# Designing a nanobody against an EthD domain-containing protein

The target is an EthD domain-containing protein from Actinomycetes.

Target sequence: MSYQISVCYGTPDDPAAFDEYYRTTHVPLAAKVPGLAGLSWGKCRSLDGSEPQFYAVAQLRFATEADLQQALASPEMKAAGKDVRNFATGGASMFVQQLESPLS

Starting nanobody, numbered sequentially rather than by an antibody scheme: QVQLQESGGGLVQAGGSLRLSCAASGHTSHTETMGWFRQAPGKEREFVGAIRWSSGSTSYADSVKDRFTISRDNAKNTVYLEMNNLKPEDTAVYYCAATDSFYAAYYLAKQYDYWGQGTQVTVSS

All structures and binding outcomes here are computed predictions, not laboratory measurements.

## 1. What does S101R do in the nanobody's CDR3 loop?

S101R is predicted to be very damaging. Ser101 rests against target Lys78, Gly81 and Lys82 and hydrogen-bonds to the lysines' backbone. With arginine, the nanobody cannot be placed reliably, perhaps because a long side chain has no room so close to the helix.

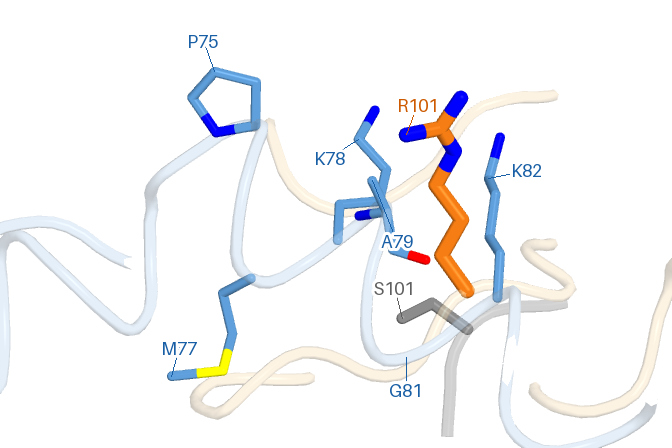
S101R overlaid on the earlier pose, with the old side chain gray, the new one orange, and target residues including Lys78, Gly81 and Lys82 blue. The close-ups each come from a single predicted structure, whose polar contacts are dashed; the text follows the consensus of the predictions, so the two can differ.

## 2. How does D100S, one position earlier, fare?

D100S is predicted to be tolerated, and the running best stays. Asp100 forms salt bridges with target Lys82 and Arg85, whereas serine only grazes them. Those bridges therefore seem dispensable.

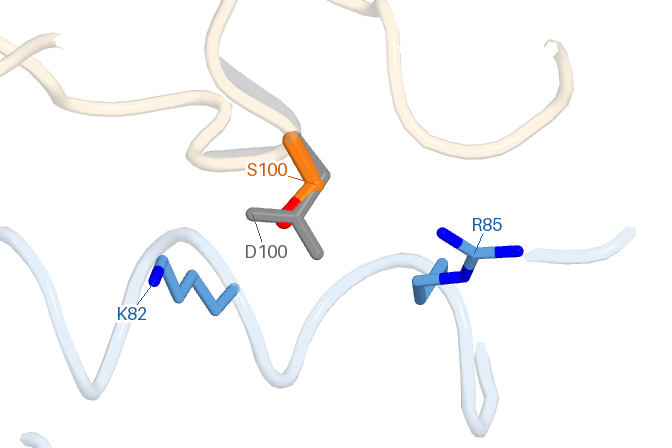
D100S beside target Lys82 and Arg85.

## 3. What happens when Y103K puts a charge in CDR3?

Y103K ranks far lower. Tyr103 nestles among target Val7, His26, Met77, Ala80, Gly81, Val84 and Met94, hydrogen-bonding to Tyr9 and His26. The lysine variant has no dependable modelled position, and this largely nonpolar pocket is probably a poor home for a charge.

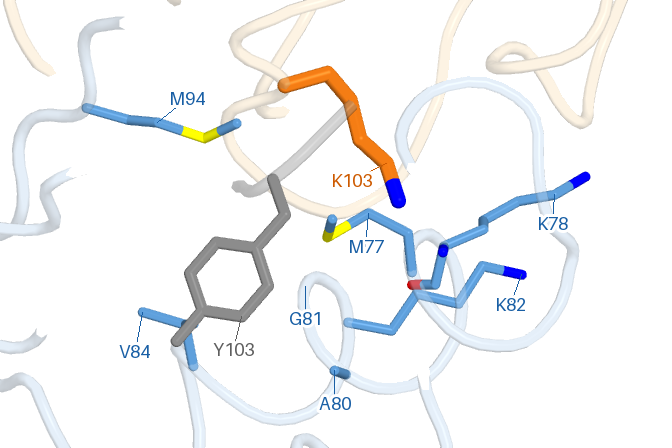
Y103K overlaid on the earlier pose, near target Met77, Val84 and Met94.

## 4. Does the larger ring of F102W matter?

F102W leaves the ranking about level and is not kept. Like Phe102, tryptophan lies against target Val84 and Ala92 and forms a backbone hydrogen bond with Gly81. It also reaches Gly91, to no evident benefit.

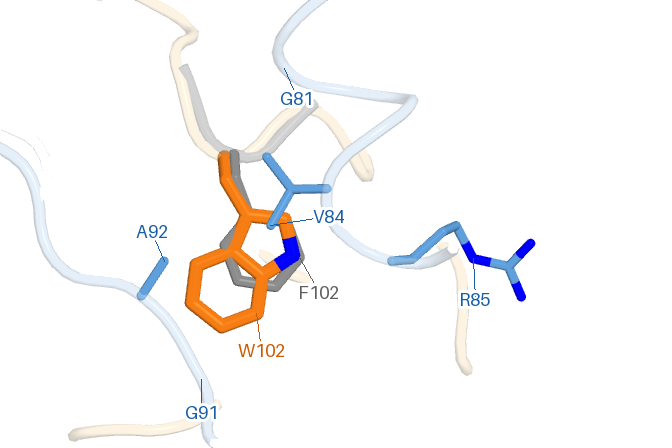
F102W with target Gly81, Val84, Gly91 and Ala92.

## 5. What about adding a hydroxyl with F102Y?

F102Y is expected to make little difference, so phenylalanine stays. Tyrosine repeats the contacts with target Gly81, Val84 and Ala92, and its hydroxyl finds no partner on the target.

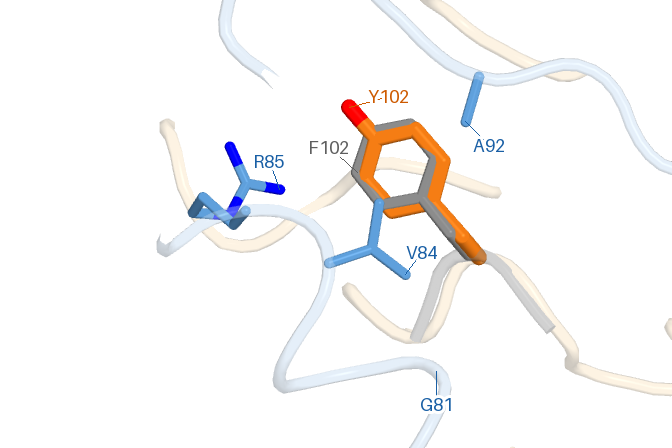
F102Y with target Gly81, Val84 and Ala92.

## 6. How does F102K compare?

F102K is expected to hurt. Where the ring covered target Val84 and Ala92, lysine leaves the arrangement of the complex uncertain. Together, the substitutions here suggest that this nonpolar patch prefers an aromatic ring to a charged chain.

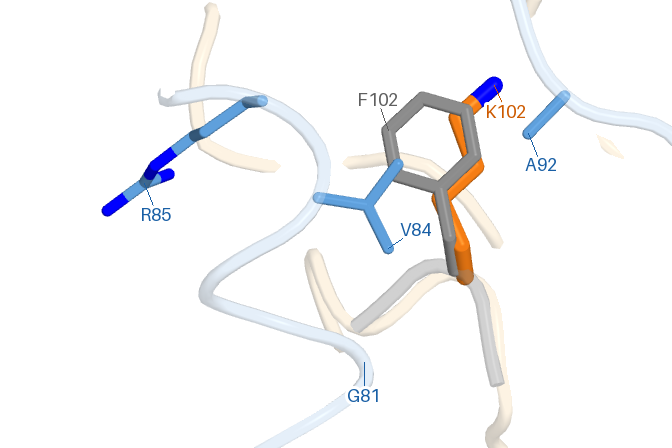
F102K near target Gly81, Val84 and Ala92.

## 7. What does lengthening the acid with D100E do?

D100E ranks higher and becomes the running best. Glu100 keeps the salt bridge to target Arg85 but gives up Lys82, against which nanobody Ser101 also stops packing. The longer chain may meet Arg85 more comfortably, though the contacts alone do not establish why it is favored.

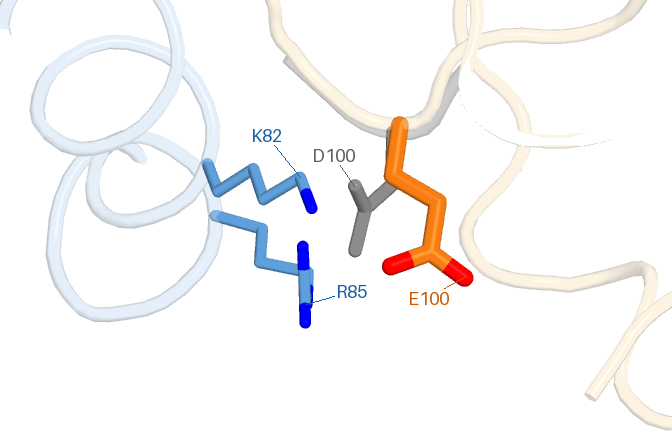
D100E beside target Lys82 and Arg85.

## 8. How does Y103L change the design?

Y103L is predicted to be advantageous and is carried forward. Leucine gives up tyrosine's pocket contacts and only brushes target Lys78 and Met94. Nanobody Phe102 now reaches target Met94, and Ser101 regains its packing against Lys82, but nanobody Asp113 loses its salt bridge to that lysine. These mixed changes do not clearly explain the gain.

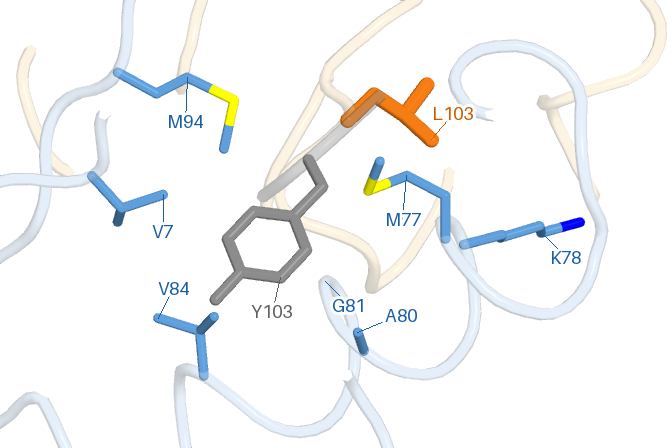
Y103L among target Val7, Met77, Lys78, Val84 and Met94.

## 9. What follows from the charge reversal K110E?

With K110E, the design ranks lower. Either side chain at this CDR3 position merely skims target Ala73 and Lys78. Nanobody Leu103 settles against target Met77, Ala80 and Gly81, while Ser101 loses its hold on target Lys82, so the cause may be indirect.

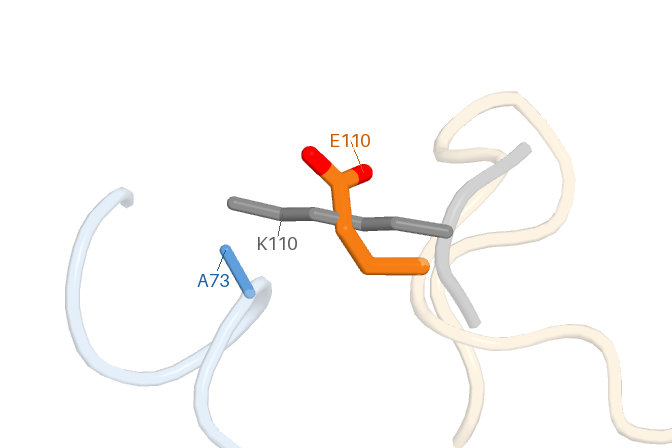
K110E beside target Ala73.

## 10. What do T33G, L103Y and K110E do together?

The combination ranks far higher, and all three mutations enter the running best. Tyr103 refills the pocket and restores the hydrogen bonds to target Tyr9 and His26. The backbone of Glu110 bonds to target Lys78, while CDR1 position 33 has no lasting target contact before or after. Nanobody Leu108 gains packing against target Leu72, and Gln111 gains hydrogen bonds to the target backbone at Leu72 and Ser74.

No single mutation can take the credit. Tyrosine ranks below leucine in round 8, and K110E alone is unfavorable in round 9, so their effects appear to depend on the surrounding sequence.

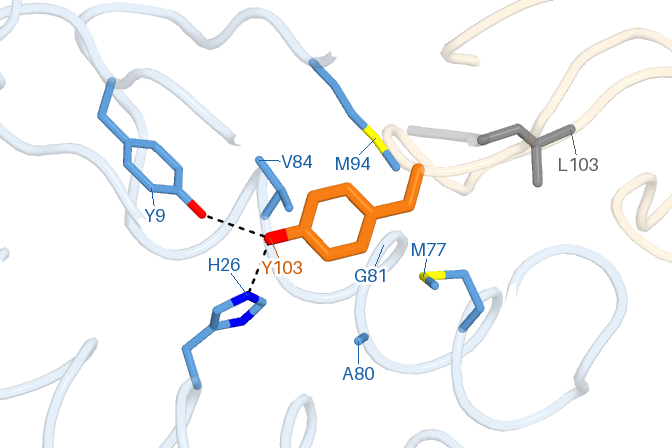
L103Y among target Tyr9, His26, Met77, Val84 and Met94.

## 11. Does T31I in CDR1 have an effect?

T31I is predicted to be neutral and is not adopted. Neither threonine nor isoleucine stays in contact with the target, which fits the outcome.

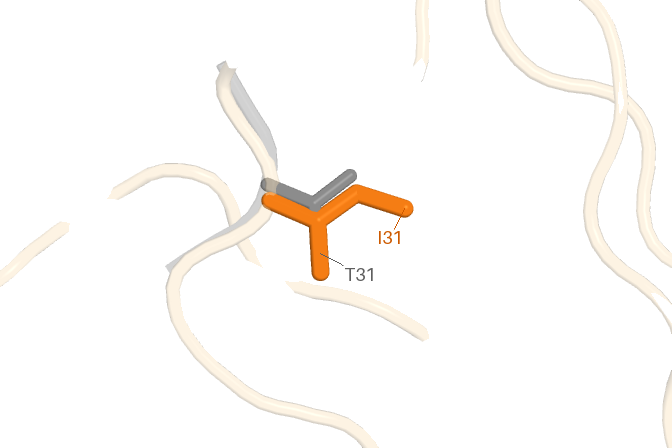
T31I, with no target residue near enough to draw.

## 12. How does the small side chain of Y103S fare?

Y103S is expected to hurt badly. Serine touches target Met77 and Met94 and hydrogen-bonds to the Met77 backbone, but loses tyrosine's other contacts, including those with Tyr9 and His26. It probably supplies too little nonpolar bulk, which both tyrosine and leucine offer.

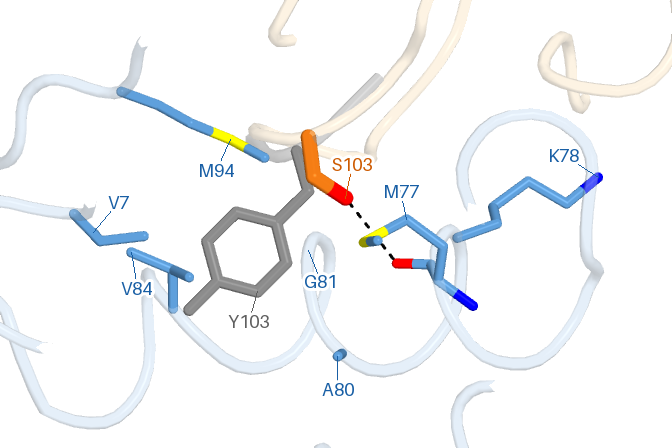
Y103S among target Val7, Met77, Val84 and Met94.

## 13. What comes of combining S101V, Y103R and D113A?

This set ranks far lower, with no trustworthy model of the complex. It removes the Ser101 hydroxyl that bonds to the target helix, swaps the pocket-filling ring for a charge, and deletes the acid that pairs with target Lys78 and Lys82. Any of these could contribute.

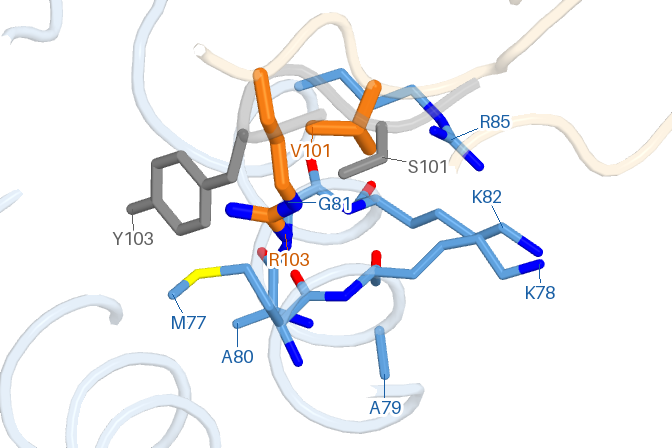
Y103R and S101V overlaid on the earlier pose, near target Met77, Lys78, Gly81 and Lys82.

## 14. And what of F102L, Y103K and D113Q?

Together they are predicted to be severely damaging. The nanobody gives up the rings that flank target Val84 and the acid facing Lys78 and Lys82, and its placement becomes uncertain. Y103K alone does comparable harm in round 3 and may suffice, but the contributions are not separated here.

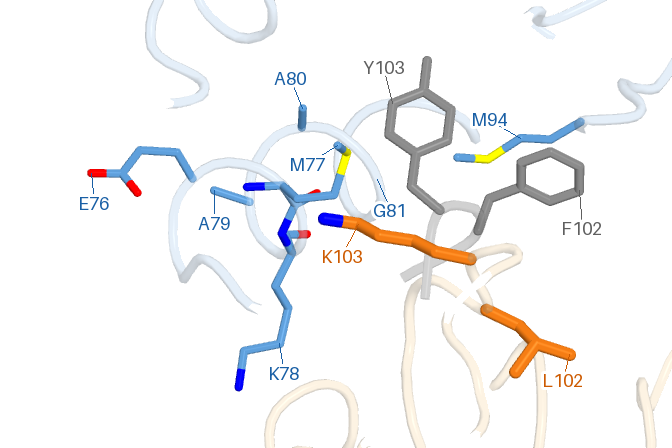
Y103K and F102L overlaid on the earlier pose, near target Met77, Ala80, Gly81 and Met94.

## 15. What does Y106L do in the middle of CDR3?

Y106L is expected to help and joins the running best. Neither residue makes a persistent target contact. However, nanobody Glu110 now leans on target Ala73, and the backbone of nanobody Tyr112 bonds to target Lys78, suggesting that leucine lets the loop settle differently.

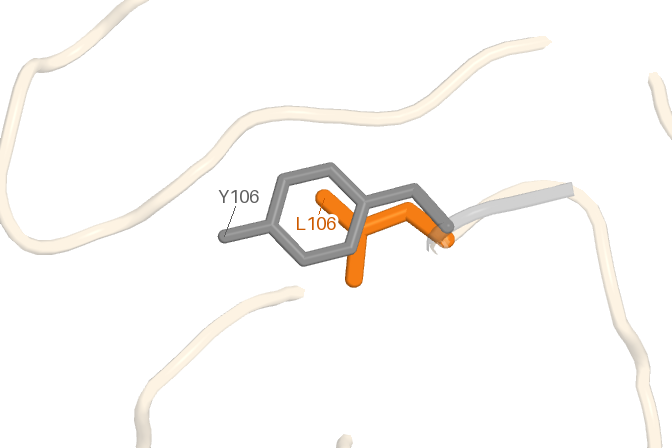
Y106L, with no target residue near enough to draw.

## 16. How does H30T in CDR1 compare?

H30T ranks about the same, so histidine stays. His30 lies against target Arg85 and hydrogen-bonds to it. Threonine keeps the packing and bonds through its own backbone, which may be why the swap is tolerated.

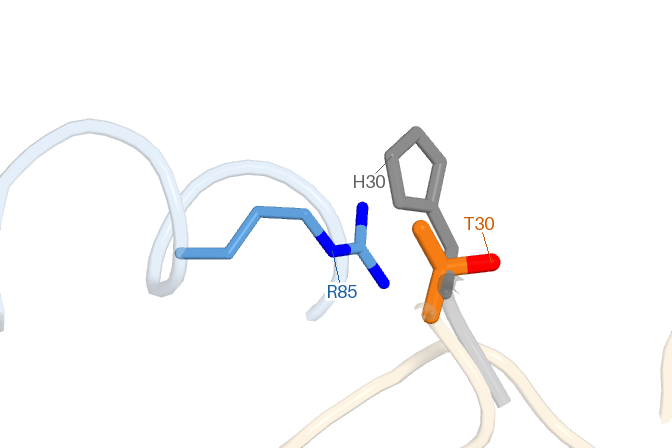
H30T beside target Arg85.

## 17. What does D113Q do on its own?

D113Q sends the design far down the ranking. Glutamine still touches target Lys78 and Lys82 but cannot form aspartate's salt bridges, and the contacts gained in round 15 disappear. The negative charge seems to be what counts beside these lysines.

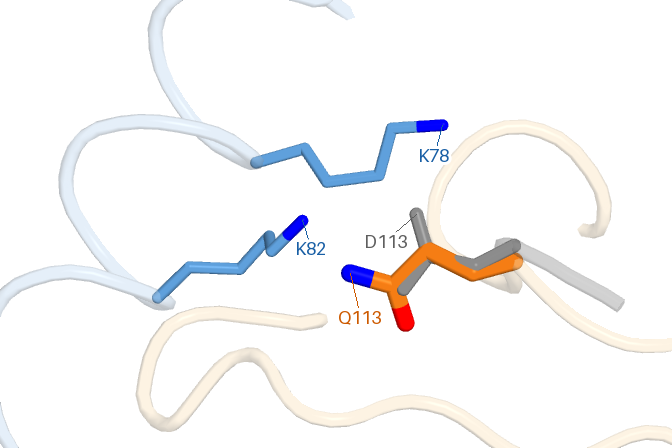
D113Q beside target Lys78 and Lys82.

## 18. What happens with the nonpolar swap E110I?

E110I is predicted to be damaging. Isoleucine preserves the packing against target Ala73 and the backbone bond to Lys78, but nanobody Tyr112 loses its own bond to that lysine. A shift in the loop, or the loss of an acid near a positive surface, may be responsible.

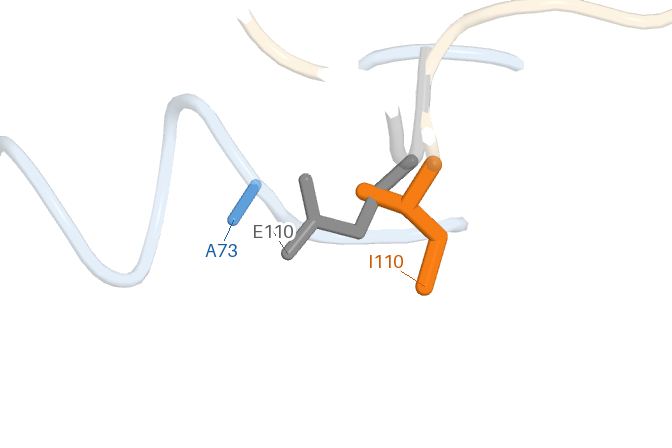
E110I beside target Ala73.

## The best design

The design from round 15 is the overall best. It carries T33G, D100E, Y106L and K110E, ranks far above the start, and has a confidently predicted interface.

Final sequence: QVQLQESGGGLVQAGGSLRLSCAASGHTSHTEGMGWFRQAPGKEREFVGAIRWSSGSTSYADSVKDRFTISRDNAKNTVYLEMNNLKPEDTAVYYCAATESFYAALYLAEQYDYWGQGTQVTVSS

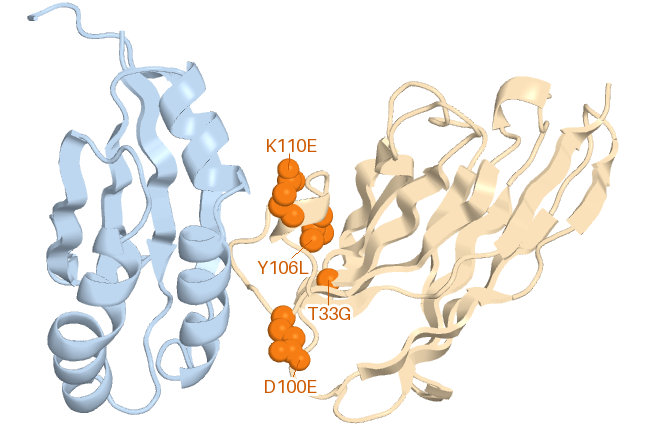
The final complex, with the target pale blue, the nanobody pale orange, and side chains that differ from the start as orange spheres.

## What this target wants from a binder

The predictions favor a CDR3 that fills the target's pocket and follows the helix bearing Lys78, Gly81 and Lys82. In the final setting, nanobody position 103 calls for tyrosine, whose ring meets nonpolar residues while its hydroxyl reaches target Tyr9 and His26, although leucine ranks higher in an earlier setting. Position 102 suits an aromatic ring over target Val84 and Ala92, position 101 a small serine against the helix, and position 113 an aspartate paired with target Lys78 and Lys82.

Nanobody Leu108 and Gln111 extend the modelled interface around target Leu72 and Ala73. Glutamate is preferred at nanobody position 100 and, depending on the other mutations, at 110. Leucine is favored at 106 despite lacking a steady contact, while positions 30 and 31 accept the swaps tried.

The predictions argue against lysine at 102 or 103, serine at 103, bulky arginine at 101, and removing the charge at 113.